Q: The target is bacterial acyl carrier protein 2: MTETEILERIRSIFQENFAIDPARVTPEAHLFEELDLDSIDAVDLAIKLQEMTGRRIKPEEFKSVRTVGDVIGAVQSLLAA

The starting antibody Fv is: VH: QVQLVQSGAEVKKPGASVKVSCKASGYTFTRYFIHWVRQAPGQGLEWMGRIRPRSGSTKYAPRLQDRVTMTRDTSTSTVYMELSSLRSEDTAVYYCARDLRSKELTFDVWGQGTTVTVSS VL: DVVMTQSPLSLPVTLGQPASISCKSSQSLLTSTGDNFLNWFQQRPGQSPRRLIYKASIRASGVPDRFSGSGSGTDFTLKISRVEAEDVGVYYCMQDLKSRYTFGQGTRLEIK

The two are predicted to dock like this:
């Protein structure tokens, strides 16, 4: 998947599951400081990313994720494996 | 109709605490964030913080985070803002406002305001 | 936090004349989608604030078309093409890009 395709899938996840305007979902956007995700949203996001990639996400990998760009990078790494 | 209805005016002494309620009706309570904004007499609007009713997750303005606590009761569709260790500069009108960012409805509905007076 | 600076802080206007209020942010409010997360509110005397403009330029429902917003990045303007008596009040800009929302100081519009 291209970076653009991953971002569009992430925008759909954020809109459908977190009620976040896709226009706010940019690579620079901070998940917790700008998009206001909470711990429940973080768990739901991890589940949706595992569904999208077919790969298990380790908790320690997700703890370093702070921006939408970090999520894109994590998805790219999972798909490359 | 969508409404946010706040509790009545309060008069407090310095050092006391105040707890203001904001009851939501006419919409799905858990879908919207509730923010609190205050306004001292003759002054501008100051954002205090917000709560997400679905989870109870809070975020506070740094100036206030040691003294403010926001809670909610989903069974009554009500949020609460408690401010402790009151000072005379906490005299203000306190507003709640809702926020659904996926539809660009940030602060489309405000409560009527609650006057809190702190006097010695 | 993002600092929002309004000018002027006091704006006396003759009825029927245009009014213009500036708001500057300490950080860009423009995202890579081309959206600016800047709002304008009106507070009439004794009332709760009312939203006028969102995303810098889109009028909220029920807001008269004499109100318009413009600008991008760090510089934004609210314009009233023809001031009416009911426009008296205080006008605030506010950013909602960052999760800790911040307001400008307010601009008091008065009829002279």

Where do they meet?

A: At a largely acidic patch spanning target Ala19 to Asp44, with Arg24 as a positive charge within it. Numbering is sequential along each chain. Binder residues are called heavy or light, and all others are the target's. Every structure and binding outcome here is a computer prediction, not a measurement.

Q: Light Ser32 only grazes Thr26, Pro27 and Glu28. Does light Ser32Leu improve binding?

A: No, predicted binding is worse. The mutant has no reliable modelled pose, so contacts cannot explain why.

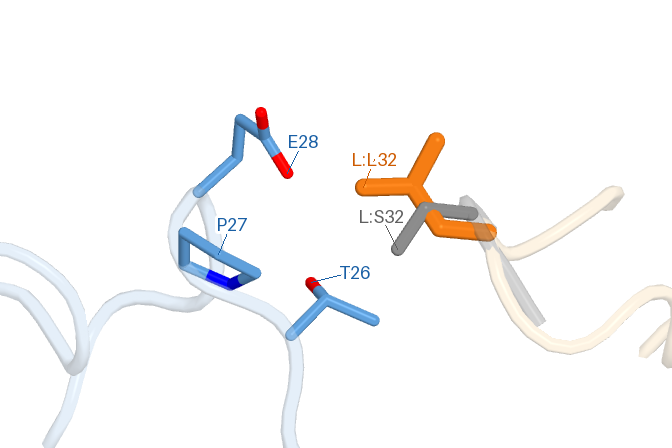
Light Ser32Leu near target Thr26, Pro27 and Glu28, with the old side chain gray, the new one orange and target residues blue. These views use one predicted model apiece and draw its polar contacts as dashes; the text counts only contacts that most of the models share.

Q: Heavy Arg52 forms salt bridges with Asp38 and Asp41. In which direction does heavy Arg52Phe push binding?

A: Downward, in the prediction. The mutant's placement is uncertain, but losing a positive charge beside these aspartates is a plausible cause.

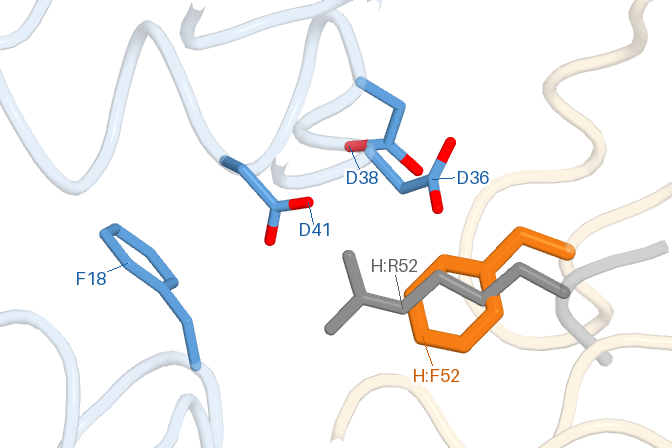
Heavy Arg52Phe with target Phe18, Asp36, Asp38 and Asp41.

Q: Light Thr31 brushes Ala23 and Thr26. What affinity change is expected for light Thr31Val?

A: A large predicted increase, and this mutant becomes the baseline. Valine rests against Thr26. Exchanging a hydroxyl for a methyl probably improves nonpolar contact without adding bulk.

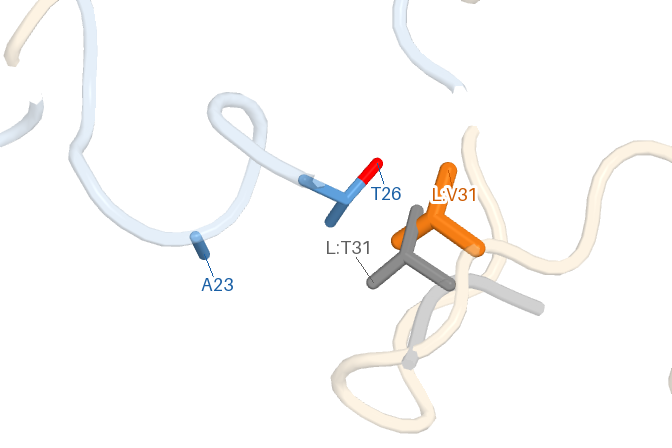
Light Thr31Val with target Ala23 and Thr26.

Q: Light Leu97 lies against Glu34. Does light Leu97Ser help?

A: No, modelled binding is far worse. Serine makes no lasting contact, and heavy Lys59 loses Phe32 and Asp36. The leucine's bulk may help seat the wider interface.

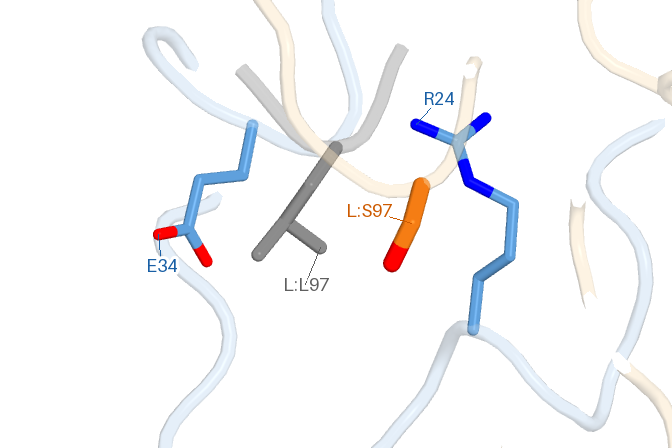
Light Leu97Ser with target Arg24 and Glu34.

Q: Light Phe37 leans on Arg24. Which way does light Phe37Gln move binding?

A: Downward, as computed. Glutamine hardly reaches Arg24, which suggests that the flat aromatic ring offers arginine a better surface.

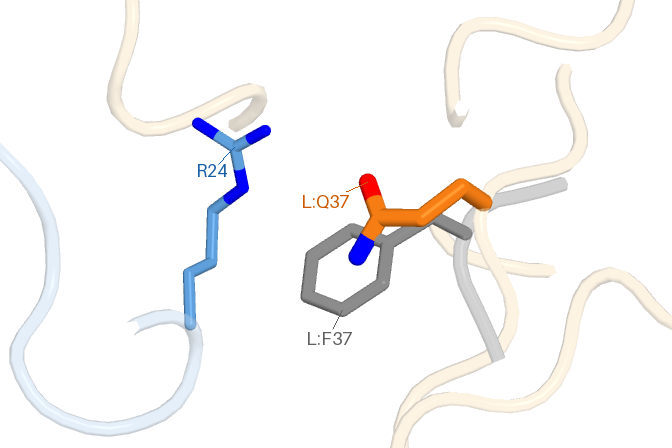
Light Phe37Gln with target Arg24.

Q: And what is expected when light Phe37Leu replaces that same ring beside Arg24?

A: A large decrease in predicted affinity, with no dependable pose. Taken with the glutamine mutant, this suggests that the ring itself matters and hydrophobicity alone is insufficient.

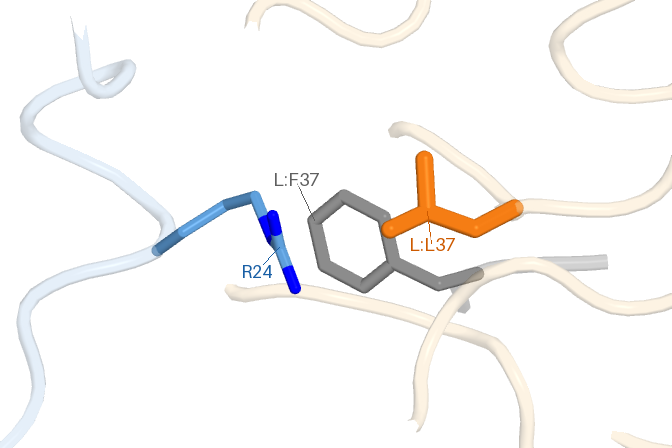
Light Phe37Leu with target Arg24.

Q: Light Lys55 has a salt bridge to Asp21. Does light Lys55Asp strengthen binding?

A: No, it is predicted to weaken it greatly. The new aspartate finds no stable partner, and heavy Ser102 loses Ala19. Reversing the charge likely turns attraction to Asp21 into repulsion.

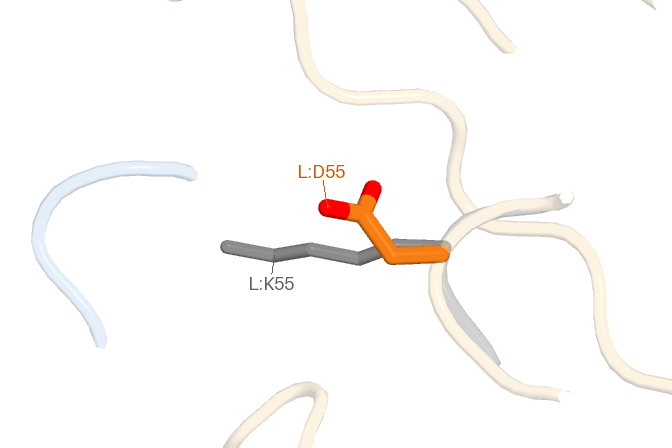
Light Lys55Asp, with the old binder laid onto the new pose and no target residue close enough to draw.

Q: Heavy Arg101 forms a salt bridge with Asp36. Where does heavy Arg101Thr take binding?

A: Steeply downward, in the model. Threonine hydrogen-bonds to the Ala19 backbone, but the salt bridge is gone and light Leu97 leaves Glu34. A short, neutral side chain apparently cannot replace arginine's reach and charge.

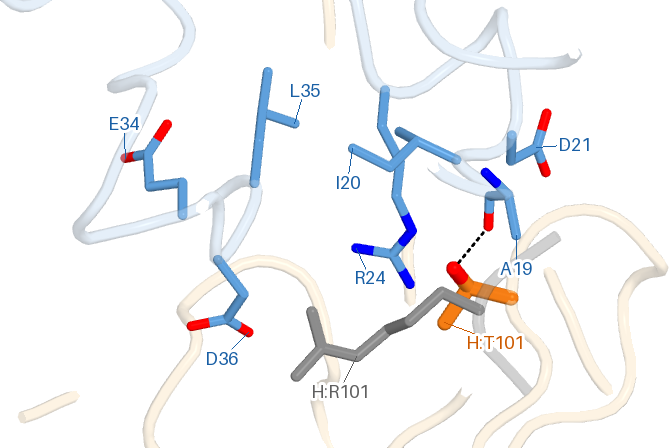
Heavy Arg101Thr with target residues including Ala19, Glu34 and Asp36.

Q: Heavy Glu104 makes a salt bridge with Arg24 while pressing against the like-charged Asp21. How should affinity change with heavy Glu104Ser?

A: It is predicted to increase, and the replacement joins light Thr31Val in the baseline. Serine hydrogen-bonds to Asp21 and Arg24, while heavy Ser57 takes over from heavy Ser55 in hydrogen-bonding to Asp38. A neutral hydroxyl probably suits these opposite charges because it repels neither.

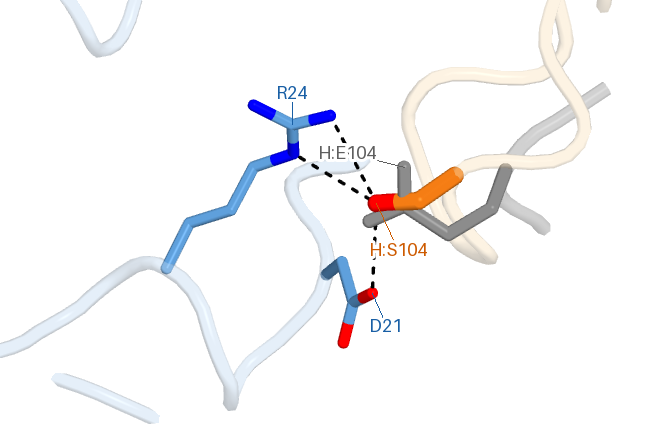
Heavy Glu104Ser with target Asp21 and Arg24.

Q: Heavy Ser57 now has that hydrogen bond to Asp38. Is heavy Ser57Leu an improvement?

A: No, computed binding is much worse. Leucine holds no consistent contact, and heavy Lys59 loses Phe32 and Asp36. A bulky nonpolar group seems poorly suited to this spot beside a carboxylate.

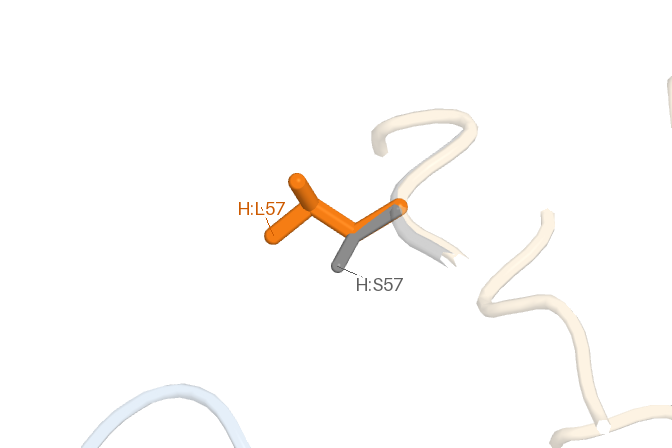
Heavy Ser57Leu, with the old binder laid onto the new pose and no target residue near enough to show.

Q: In this baseline, heavy Arg101 lies against Arg24 despite their like charges, and hydrogen-bonds to the backbones of Asp21, Glu34 and Leu35. Which way does heavy Arg101Ile push binding?

A: Far downward, by prediction. Isoleucine still touches Arg24 and bonds to it through its own backbone, but the earlier hydrogen bonds vanish. Like threonine, it lacks the long, charged side chain this position appears to need.

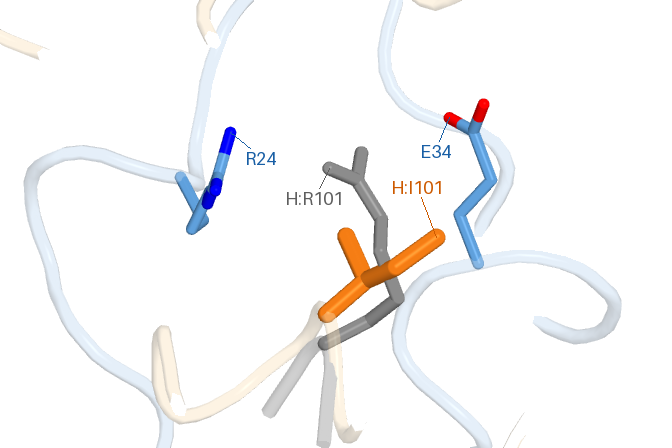
Heavy Arg101Ile with target Arg24 and Glu34, the old binder laid onto the new pose.

Q: Heavy Ser102 sits against Ala19, their backbones hydrogen-bonded. What is the expected change for heavy Ser102Asn?

A: A decrease in modelled affinity. The Ala19 contacts survive, although light Leu97 slips off Glu34. The local contacts do not explain the result.

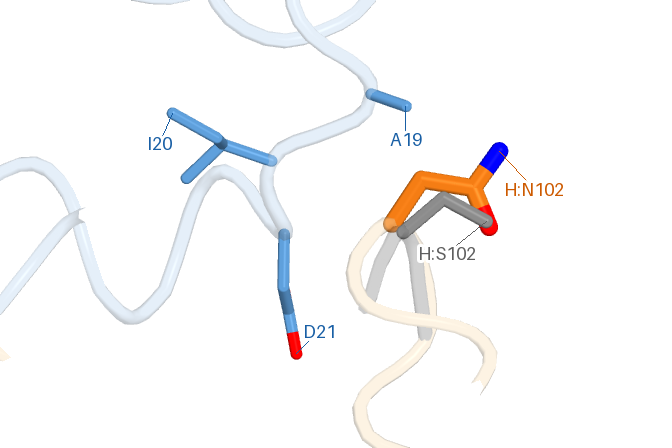
Heavy Ser102Asn with target Ala19, Ile20 and Asp21.

Q: Heavy Lys59 hydrogen-bonds to the Phe32 backbone and forms a salt bridge with Asp36. Does heavy Lys59Met improve binding?

A: No, predicted binding falls sharply. Methionine only skims those residues. It has a similar shape to lysine, so the missing charged tip is the likely cause.

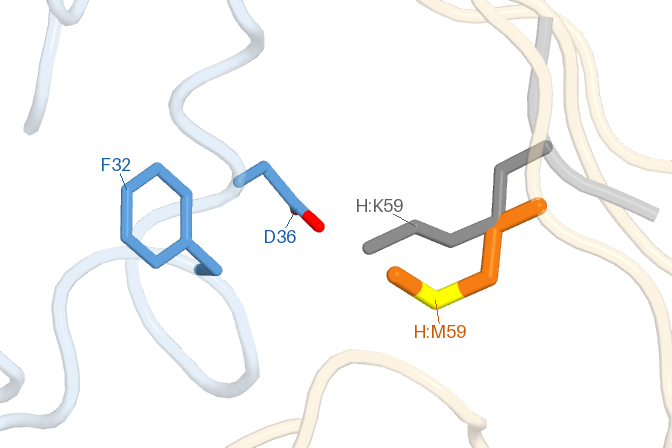
Heavy Lys59Met with target Phe32 and Asp36.

Q: Heavy Arg50 also has a salt bridge to Asp36. In which direction does heavy Arg50Met send binding?

A: Strongly downward, as modelled. Methionine touches Asp36, and heavy Arg101 picks up a salt bridge there while losing Arg24 and Leu35. That rearrangement apparently cannot make up for the lost charge.

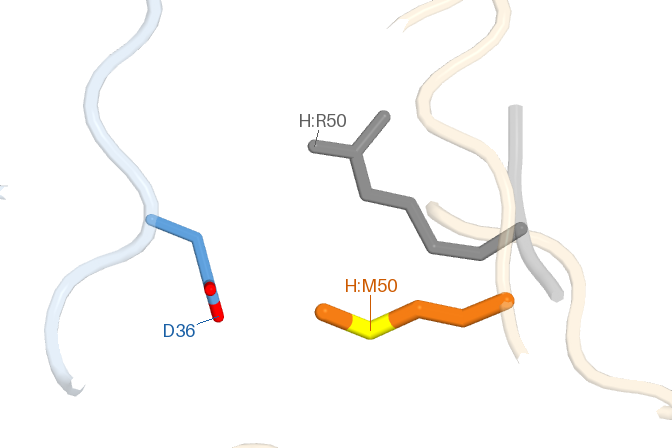
Heavy Arg50Met with target Asp36.

Q: Light Asp96 holds Arg24 through a salt bridge and a backbone hydrogen bond. What is expected of light Asp96Lys?

A: A large drop in computed affinity. The backbone bond remains, but lysine puts a positive charge beside Arg24, probably repelling it. Heavy Ser104 also loses its bond to Arg24.

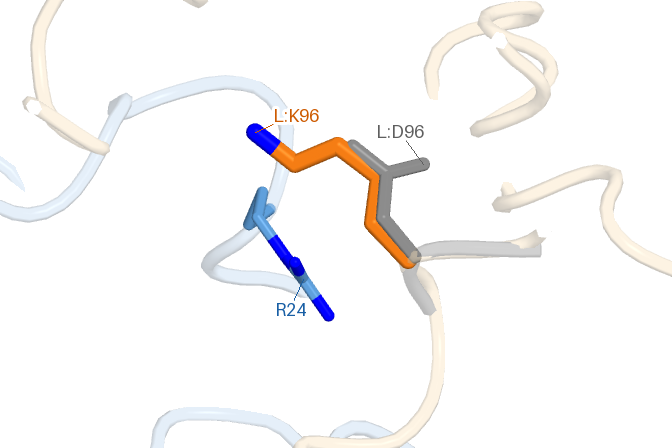
Light Asp96Lys with target Arg24.

Q: Light Ser99 touches Asp36 and bonds to the Glu33 backbone through its own backbone and its hydroxyl. Does light Ser99Phe bind better?

A: No, it is predicted to bind far worse. Phenylalanine keeps the backbone pairing and the Asp36 contact, while heavy Ser57 loses its bond to Asp38. The missing hydroxyl, the added bulk or both may be responsible.

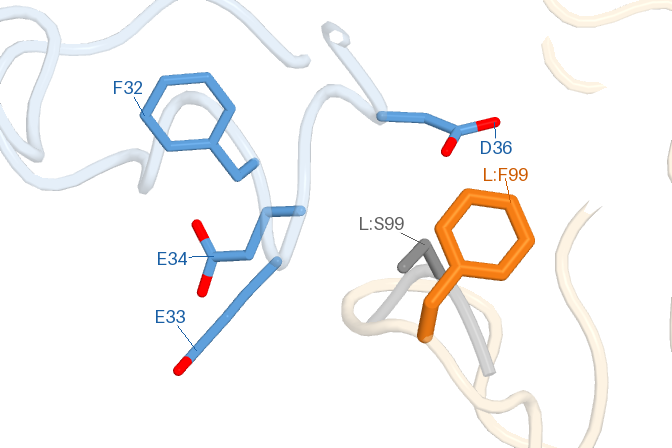
Light Ser99Phe with target Phe32, Glu33, Glu34 and Asp36.

Q: Back at heavy Lys59, with its bonds to Phe32 and Asp36, which way does heavy Lys59Trp move binding?

A: A long way down, in the prediction. Tryptophan makes no persistent contact. As with methionine, losing the charged amine probably matters, and a larger surface does not compensate.

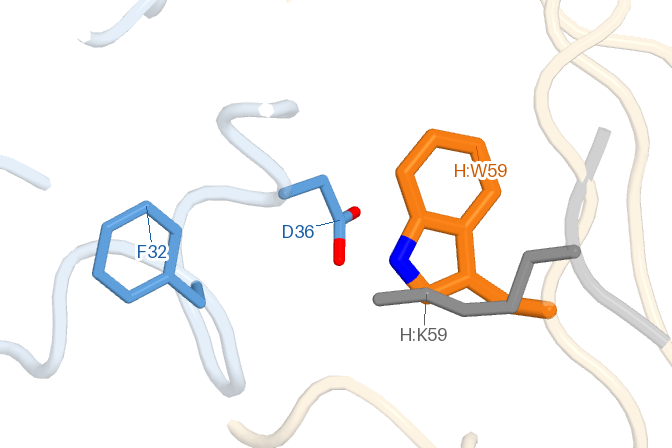
Heavy Lys59Trp with target Phe32 and Asp36.

Q: Heavy Arg52 still pairs with Asp38 and Asp41. What affinity change is expected for heavy Arg52Lys?

A: A predicted increase, so this becomes the baseline. Lysine retains the salt bridges and adds a hydrogen bond to the Asp36 backbone. It preserves the charge that phenylalanine removes, and its smaller tip may fit better than arginine's.

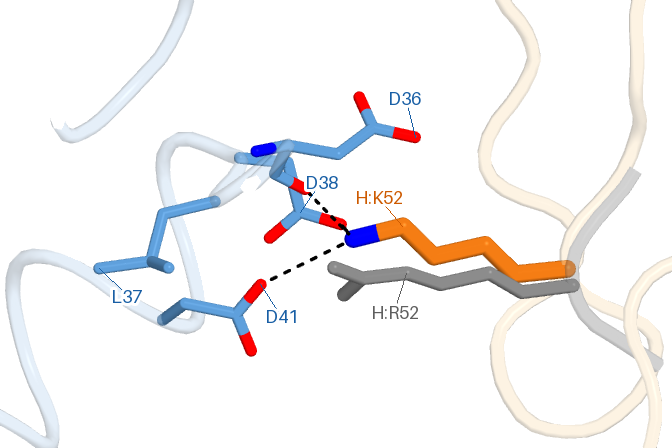
Heavy Arg52Lys with target Asp36, Leu37, Asp38 and Asp41.

Q: Which design comes out best overall?

A: The one carrying light Thr31Val, heavy Glu104Ser and heavy Arg52Lys. Its predicted binding is far better than the starting Fv's, and its interface is modelled with confidence. Its sequence is: VH: QVQLVQSGAEVKKPGASVKVSCKASGYTFTRYFIHWVRQAPGQGLEWMGRIKPRSGSTKYAPRLQDRVTMTRDTSTSTVYMELSSLRSEDTAVYYCARDLRSKSLTFDVWGQGTTVTVSS VL: DVVMTQSPLSLPVTLGQPASISCKSSQSLLVSTGDNFLNWFQQRPGQSPRRLIYKASIRASGVPDRFSGSGSGTDFTLKISRVEAEDVGVYYCMQDLKSRYTFGQGTRLEIK

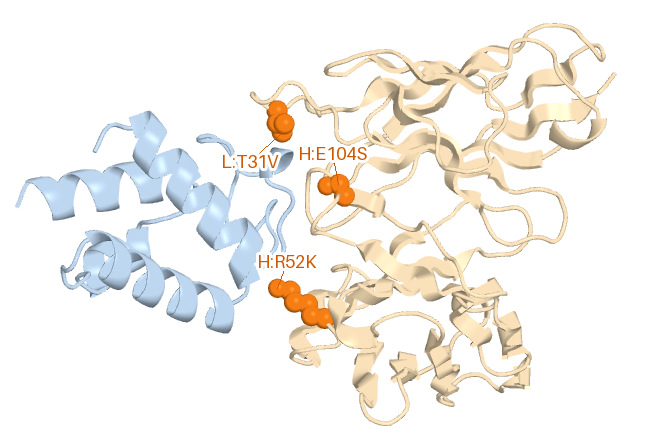
The final complex, with the target pale blue, the binder pale orange and side chains that differ from the start as orange spheres.

Q: What does this target want from a binder?

A: The predictions favor positive charges facing its aspartates: heavy Arg50 and heavy Lys59 at Asp36, heavy Lys52 at Asp38 and Asp41, and light Lys55 at Asp21. Around Arg24, they favor acidic light Asp96, aromatic light Phe37 and small, neutral heavy Ser104, which also accommodates Asp21. Heavy Arg101 supplies long reach to the target backbone.

They also favor nonpolar contact from light Val31 at Thr26 and light Leu97 at Glu34, and small polar side chains at heavy Ser57, heavy Ser102, light Ser32 and light Ser99. They argue against enlarging those serines, neutralizing or reversing the favored charges, removing the ring beside Arg24, or placing an acid next to Asp21.